# Mutating a minibinder against peptide deformylase

The target was peptide deformylase from an Aerophobetes bacterium.

Target sequence: MSNNLIRKYGDPILREVCKPVGKVSETERKIFTTMIELMNSNEGIGLAAPQIGISRRIIVAKFDGYLLKLIDPRIIEKKGEEILTEGCLSIPEVYIKVPRAKKIKIQALDEDGKTRVIQADGMLSRIIQHEIDHLNGILIIDYATEKEKDKVKNQLKRIKTHTKMILKVKNKAFSSMDKAI

Starting binder sequence: RVERLAEFFESNGFTRDEALELAAEIARMKGPDARELLREVFEDLKELARADGDDEEAETLDEQLEEFLDD

Predicted structure:
């Protein structure tokens, strides 16, 4: 499937536990380029690789003039808790209150394959936790109360039906082309 | 023809990029497969319209489908 679209709620890839990269190469740098372009064109502040159809543990986060490009990120410390409203490019027009740690320490690889330890707080901490959830198949709607779910159920159904249509088209087109040999 | 189908998808809530990709994929399909797929997609769109209580839109979708099937 094309990597030019943001994958939306209902797509099975958003529920996969992504595989680690391990050894960083030019492949990951190209993935970052694609992710950053799609994040920016959709006015996002974070993106995870499964949202562009790549089941690998790669995220980007943009905040306060900084751009983080992280590979195989793992949270090694969490402190505090705060509940704030979050949206997601994969679930348009749906907003959920999500508890996150106020401060985190993460270990990751950078785009040169070097191990980094990063401390983040506030909004940056929230963005990174949100994107790491994507790597584990976790969506903001998983935190929703029953009242919140009821409020957004029609929009979720609409998104899921659109996703179903996109996947049907792509699967059928692939099958129609794949009869040679 | 691809532009017309893309405009249709965009008017039905798909982003421009989604609409263009859907139209291009359908255009690469064999005629019978493309027709079957269009019927399935239009049934999903009608389901959304009925869920919103818009039976008139569901009927309009049937007319629009026939126009695309004639292409």
């Amino acid at each position: 499937m094309s990597n030019n679209l943001i994958r939306k709620y209902g797509d099975p890839i958003l529920r996969e536990v992504c595989k680690p990269v391990g050894k960083v190469s030019e492949t990951e740098r190209k993935i970052f380029t694609t992710m950053i372009e799609l994040m920016n064109s959709n006015e996002g502040i974070g993106l995870a690789a499964p949202q562009i159809g790549i089941s690998r543990r790669i995220i980007v986060a943009k905040f306060d003039g900084y751009l983080l490009k992280l590979i195989d990120p793992r949270i090694i410390e969490k402190k505090g808790e705060e509940i704030l409203t979050e949206g997601c490019l994969s679930i348009p027009e749906v907003y959920i209150k999500v508890p996150r740690a106020k401060k985190i320490k993460i270990q990751a690889l950078d785009e040169d394959g070097k191990t980094r330890v990063i401390q983040a707080d506030g909004m940056l901490s929230r963005i990174i936790q949100h994107e790491i959830d994507h790597l584990n198949g976790i969506l903001i709607i998983d935190y929703a109360t029953e009242k919140e779910k009821d409020k957004v159920k029609n929009q979720l159904k609409r998104i899921k039906t659109h996703t179903k249509m996109i996947l049907k088209v792509k699967n059928k087109a692939f099958s129609s082309m794949d009869k040679a040999i | 023809r691809v532009e017309r189908l893309a405009e249709f998808f965009e008017s039905n809530g798909f982003t421009r990029d989604e609409a263009l990709e859907l139209a291009a994929e359908i255009a690469r399909m064999k005629g019978p497969d493309a027709r079957e797929l269009l019927r399935e997609v239009f049934e999903d769109l009608k389901e959304l319209a009925r869920a919103d209580g818009d039976d008139e839109e569901a009927e309009t979708l049937d007319e629009q489908l026939e126009e695309f099937l004639d292409d």

Every structure and every verdict on binding here came from a prediction, not a measurement.

## 1. Position 51

Changing A to E at position 51, in the binder's third helix, was predicted to improve binding. Alanine had only grazed the target's K157, whereas the longer, negatively charged glutamate lay against it and formed a salt bridge. The mutation was kept.

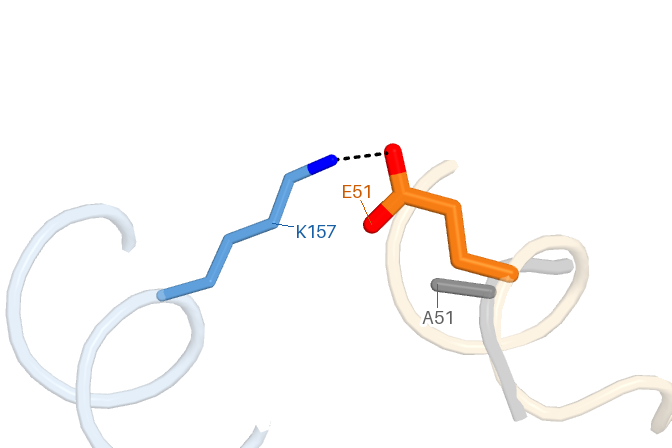
A to E at position 51, with the old side chain in gray, the new one in orange and the target's K157 in blue. Here and below, any dashes link polar atoms that lie close in one sampled model; the text goes by what most predictions agree on, which may be fewer bonds.

## 2. Position 44

The mutant with D to F at position 44, also in the third helix, was predicted to bind more weakly. Aspartate had touched the target's M165 and paired with K168. Phenylalanine contacted both, plus T161, but apparently could not make up for the lost salt bridge. D44 stayed.

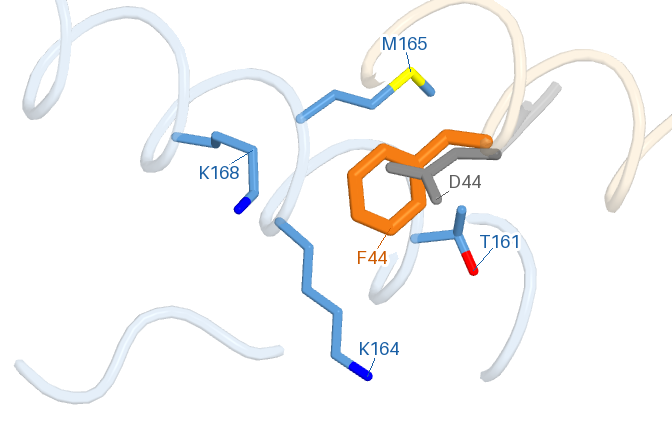
D to F at position 44, with target residues T161, K164, M165 and K168.

## 3. Positions 18 and 33

Together, E to K at position 18 and D to E at position 33 were predicted to impair binding severely. In the second helix, E18 had touched the target's L5 and I166 and formed a salt bridge with K8. Lysine gave up L5 and K8, hydrogen-bonded to the backbone of the target's N4, and brought its positive charge near K170.

Either acid at position 33 hydrogen-bonded to the target's S176, so the charge reversal was the likelier cause, though it was not tested alone. Neither mutation was kept.

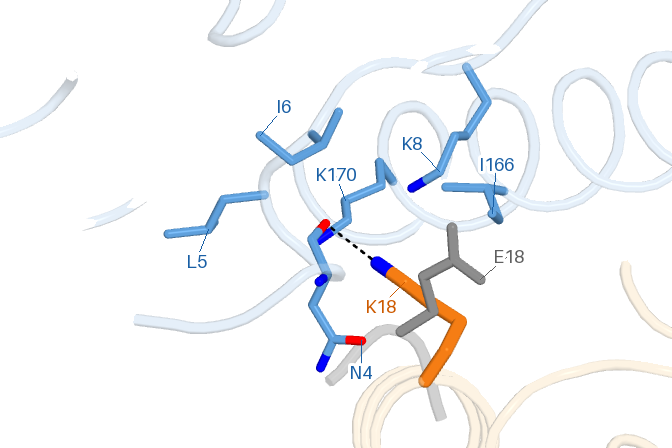
E to K at position 18, with target residues including N4, L5, K8, I166 and K170.

## 4. Position 51

Switching E to K at position 51 was predicted to destabilize the complex greatly. The salt bridge and packing with the target's K157 gave way to two neighboring positive charges, which probably repelled each other. The best design so far retained E51.

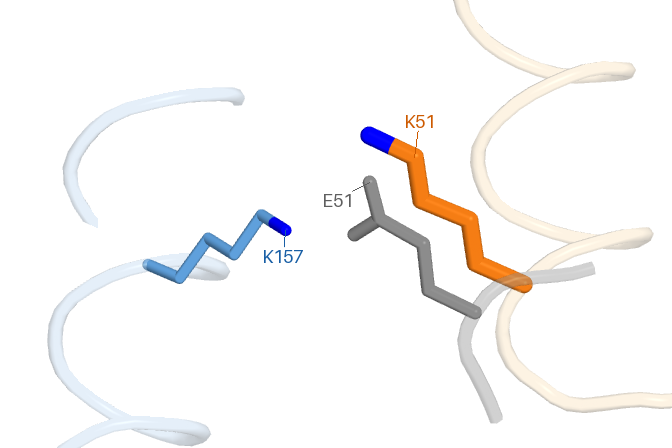
E to K at position 51, beside the target's K157.

## 5. Position 12

In the first helix, N to S at position 12 was predicted to be tolerated, with binding essentially unchanged. A backbone hydrogen bond to the target's H162 dwindled to a faint contact, suggesting that it had contributed little. The mutation was not adopted.

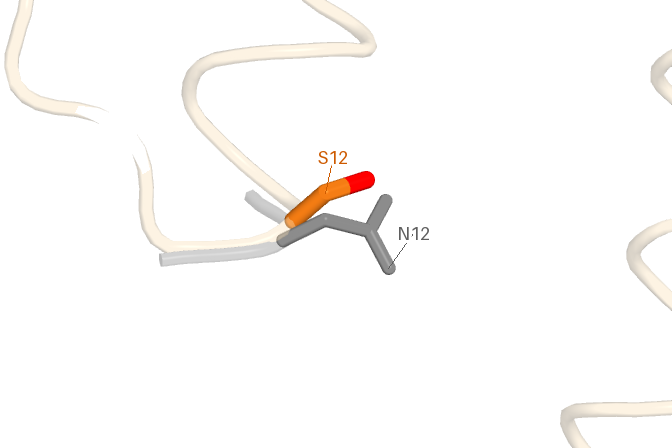
N to S at position 12, with no target residue near enough to show.

## 6. Position 14

The loop mutation F to L at position 14 was predicted to be damaging. The aromatic ring had rested against the target's H162, M165 and I166, while leucine reached only H162. The smaller side chain probably covered this largely hydrophobic patch less well, and the binder's E21 also lost its salt bridge to the target's K170. F14 remained.

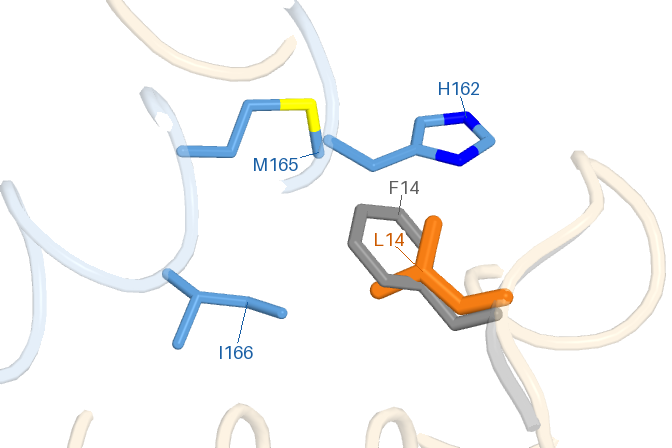
F to L at position 14, with target residues H162, M165 and I166.

## 7. Positions 41 and 45

A third-helix mutant combining V to W at position 41 with L to W at position 45 was predicted to bind more weakly. V41 had skimmed the target's M165 and V169, and L45 had leaned on M165. Both tryptophans reached the target's T161 and H162, with W41 also meeting M165 and W45 meeting R158.

Elsewhere, contacts with the target's K170 and A173 disappeared. The bulky rings may have shifted the binder, but their separate effects were unknown. Both were discarded.

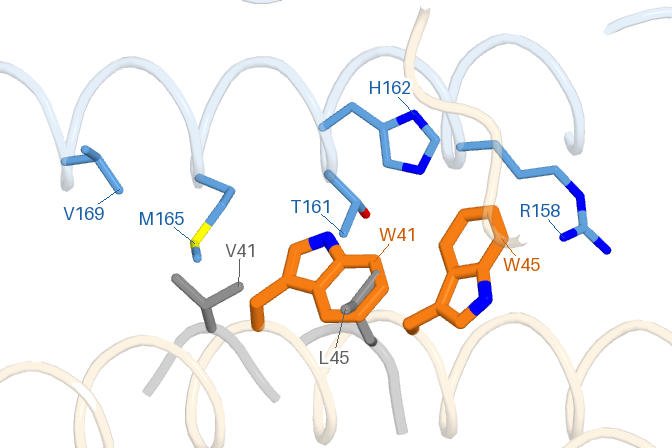
V to W at position 41 and L to W at position 45, with target residues R158, T161, H162, M165 and V169.

## 8. Position 40

Mutating E to Y at position 40, in the third helix, was predicted to impair binding. Glutamate had lain against the target's K168, which tyrosine hardly reached. The large ring may have been a poor fit beside that lysine, and E40 stayed.

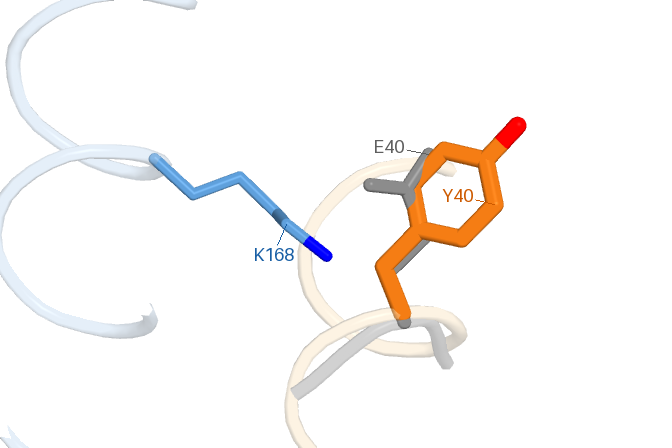
E to Y at position 40, beside the target's K168.

## 9. Position 41

With V to L at position 41, the binder was predicted to bind much more tightly. Where valine had only brushed the target's M165 and V169, leucine settled against both and against K168. One extra carbon probably let it fill a hydrophobic gap. The binder's L48 also gained contact with the target's K157. Although a salt bridge to the target's K170 was lost, this mutant became the best design so far.

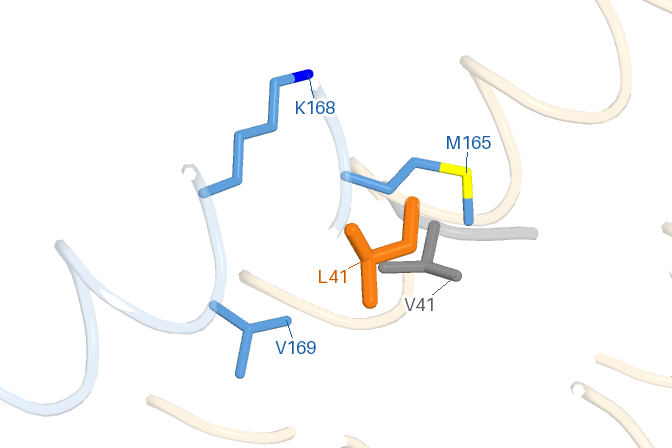
V to L at position 41, with target residues M165, K168 and V169.

## 10. Position 2

The mutation V to E at position 2 was predicted to leave binding about the same. Neither side chain made lasting contact with the target from this spot in the first helix, which likely explained the indifference. V2 was retained.

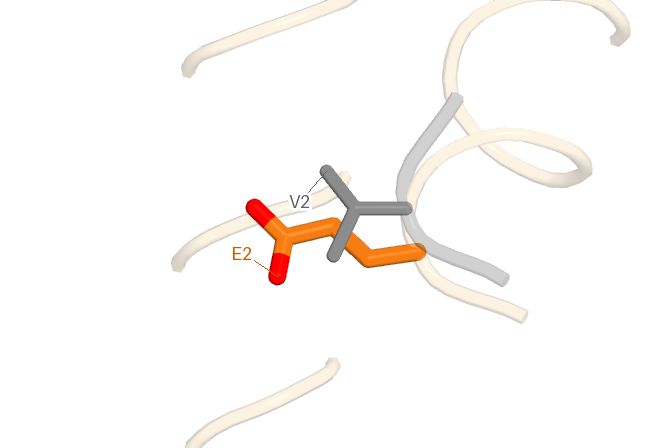
V to E at position 2, with no target residue close enough to draw.

## 11. Position 44

Changing D to Y at position 44 was predicted to destabilize the complex. In the best design so far, aspartate formed salt bridges with the target's K164 and K168 and touched M165. Tyrosine lay against all three and T161, but carried no charge. As with phenylalanine, broader packing seemed a poor exchange for charge pairing, and the mutation was dropped.

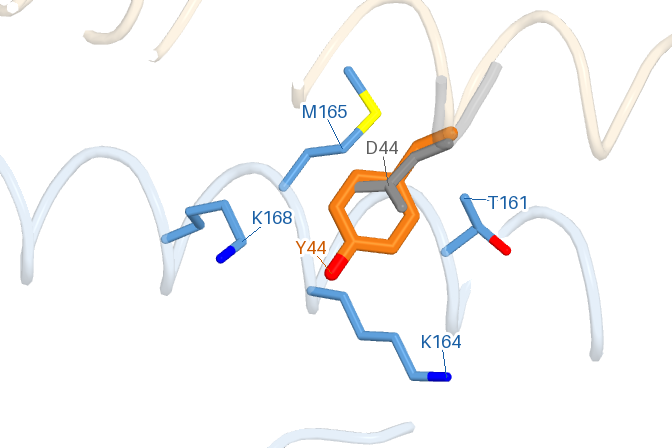
D to Y at position 44, with target residues T161, K164, M165 and K168.

## 12. Positions 44 and 48

Pairing D to L at position 44 with L to I at position 48 was predicted to be highly damaging. L44 lost both salt bridges and touched only the target's K164. One helical turn along, L48 had spanned the target's K157, R158 and T161, whereas isoleucine, which branches nearer the backbone, met only T161. The binder's E18 also lost its contacts. Any of these losses could have contributed, and neither mutation was kept.

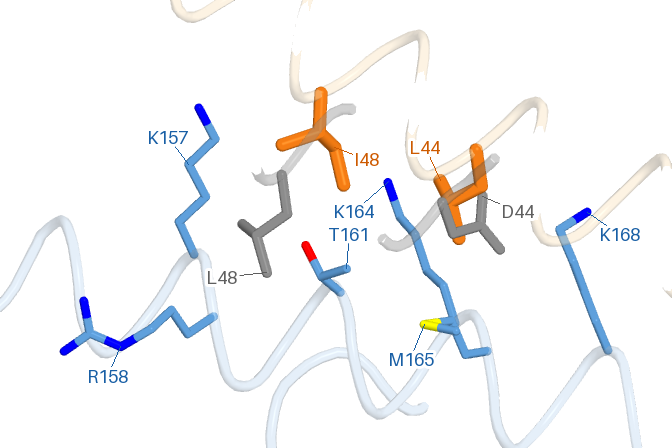
D to L at position 44 and L to I at position 48, with target residues K157, R158, T161, K164, M165 and K168.

## 13. Positions 21 and 60

The combination of E to F at position 21 and T to V at position 60 was predicted to be advantageous. In the second helix, E21 had touched only the target's L5. Phenylalanine added V169 and K170, plausibly because its ring suited the nonpolar side chains and the lysine's hydrocarbon stem.

Position 60, in the fourth helix, had no persistent target contact before or after. That pointed toward F21, though no mutant separated the two. Both were carried forward.

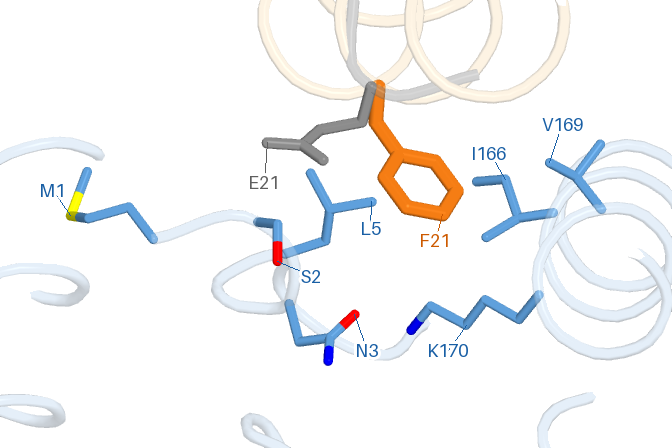
E to F at position 21, with target residues including L5, I166, V169 and K170.

## 14. Position 40

Trimming E to G at position 40 was predicted to make little difference to binding. By now glutamate only grazed the target's K168 and K172, and glycine still brushed K168. A new salt bridge from the binder's D33 to the target's K172 may have offset any loss. The best design so far kept E40.

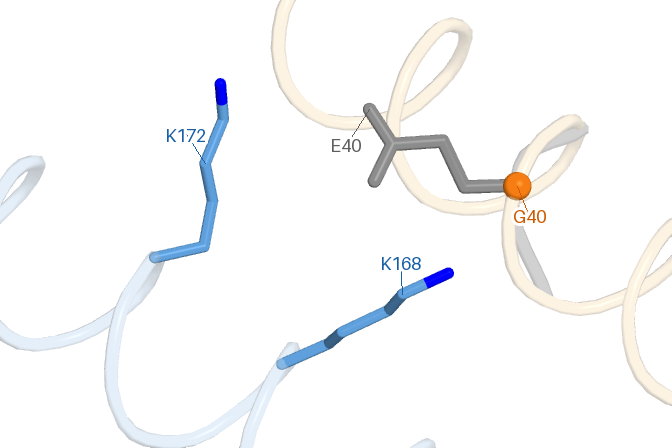
E to G at position 40, with target residues K168 and K172.

## 15. Position 18

The mutant carrying E to Q at position 18 was predicted to bind more weakly. Glutamine maintained contact with the target's I166 but lost L5 and the salt bridge to K8. Because the two side chains are similar in size, the missing charge was the likely cause. E18 stayed.

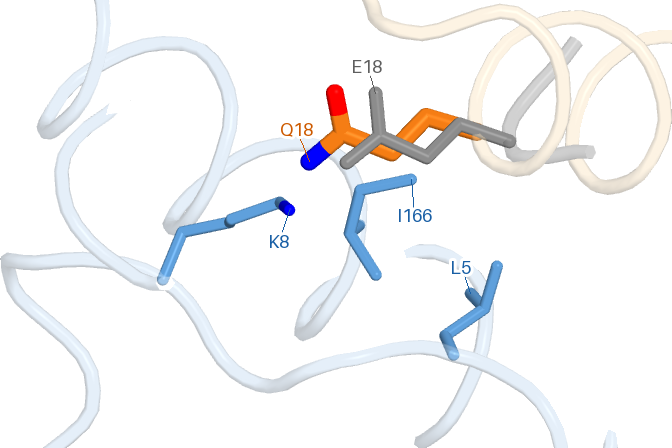
E to Q at position 18, with target residues L5, K8 and I166.

## The resulting design and what this target wants

The best design overall carried E to F at position 21, V to L at position 41, A to E at position 51 and T to V at position 60. Its interface was modelled with confidence, and it was predicted to bind much more tightly than the starting binder.

Final binder sequence: RVERLAEFFESNGFTRDEALFLAAEIARMKGPDARELLRELFEDLKELAREDGDDEEAEVLDEQLEEFLDD

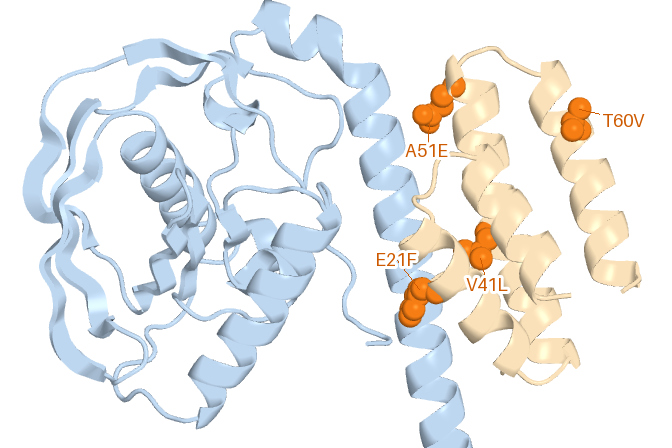
The final complex, with the target in pale blue, the binder in pale orange and the side chains that differ from the start as orange spheres.

The predictions favored well-fitted hydrophobic side chains over the target's M165, I166 and V169: phenylalanine at binder position 14, leucine at 41 and probably phenylalanine at 21. The binder's L22, L37 and L45 also covered this patch, with L48 farther along the same target helix.

Around that core, they favored acidic side chains facing the target's lysines: E18 for K8, D44 for K164 and K168, and E51 for K157, although that last pairing was not among the final model's main contacts.

They argued against lysine at binder position 51 and probably 18, removing the charge at 18 or 44, shrinking F14 to leucine, tyrosine at 40, and paired tryptophans at 41 and 45.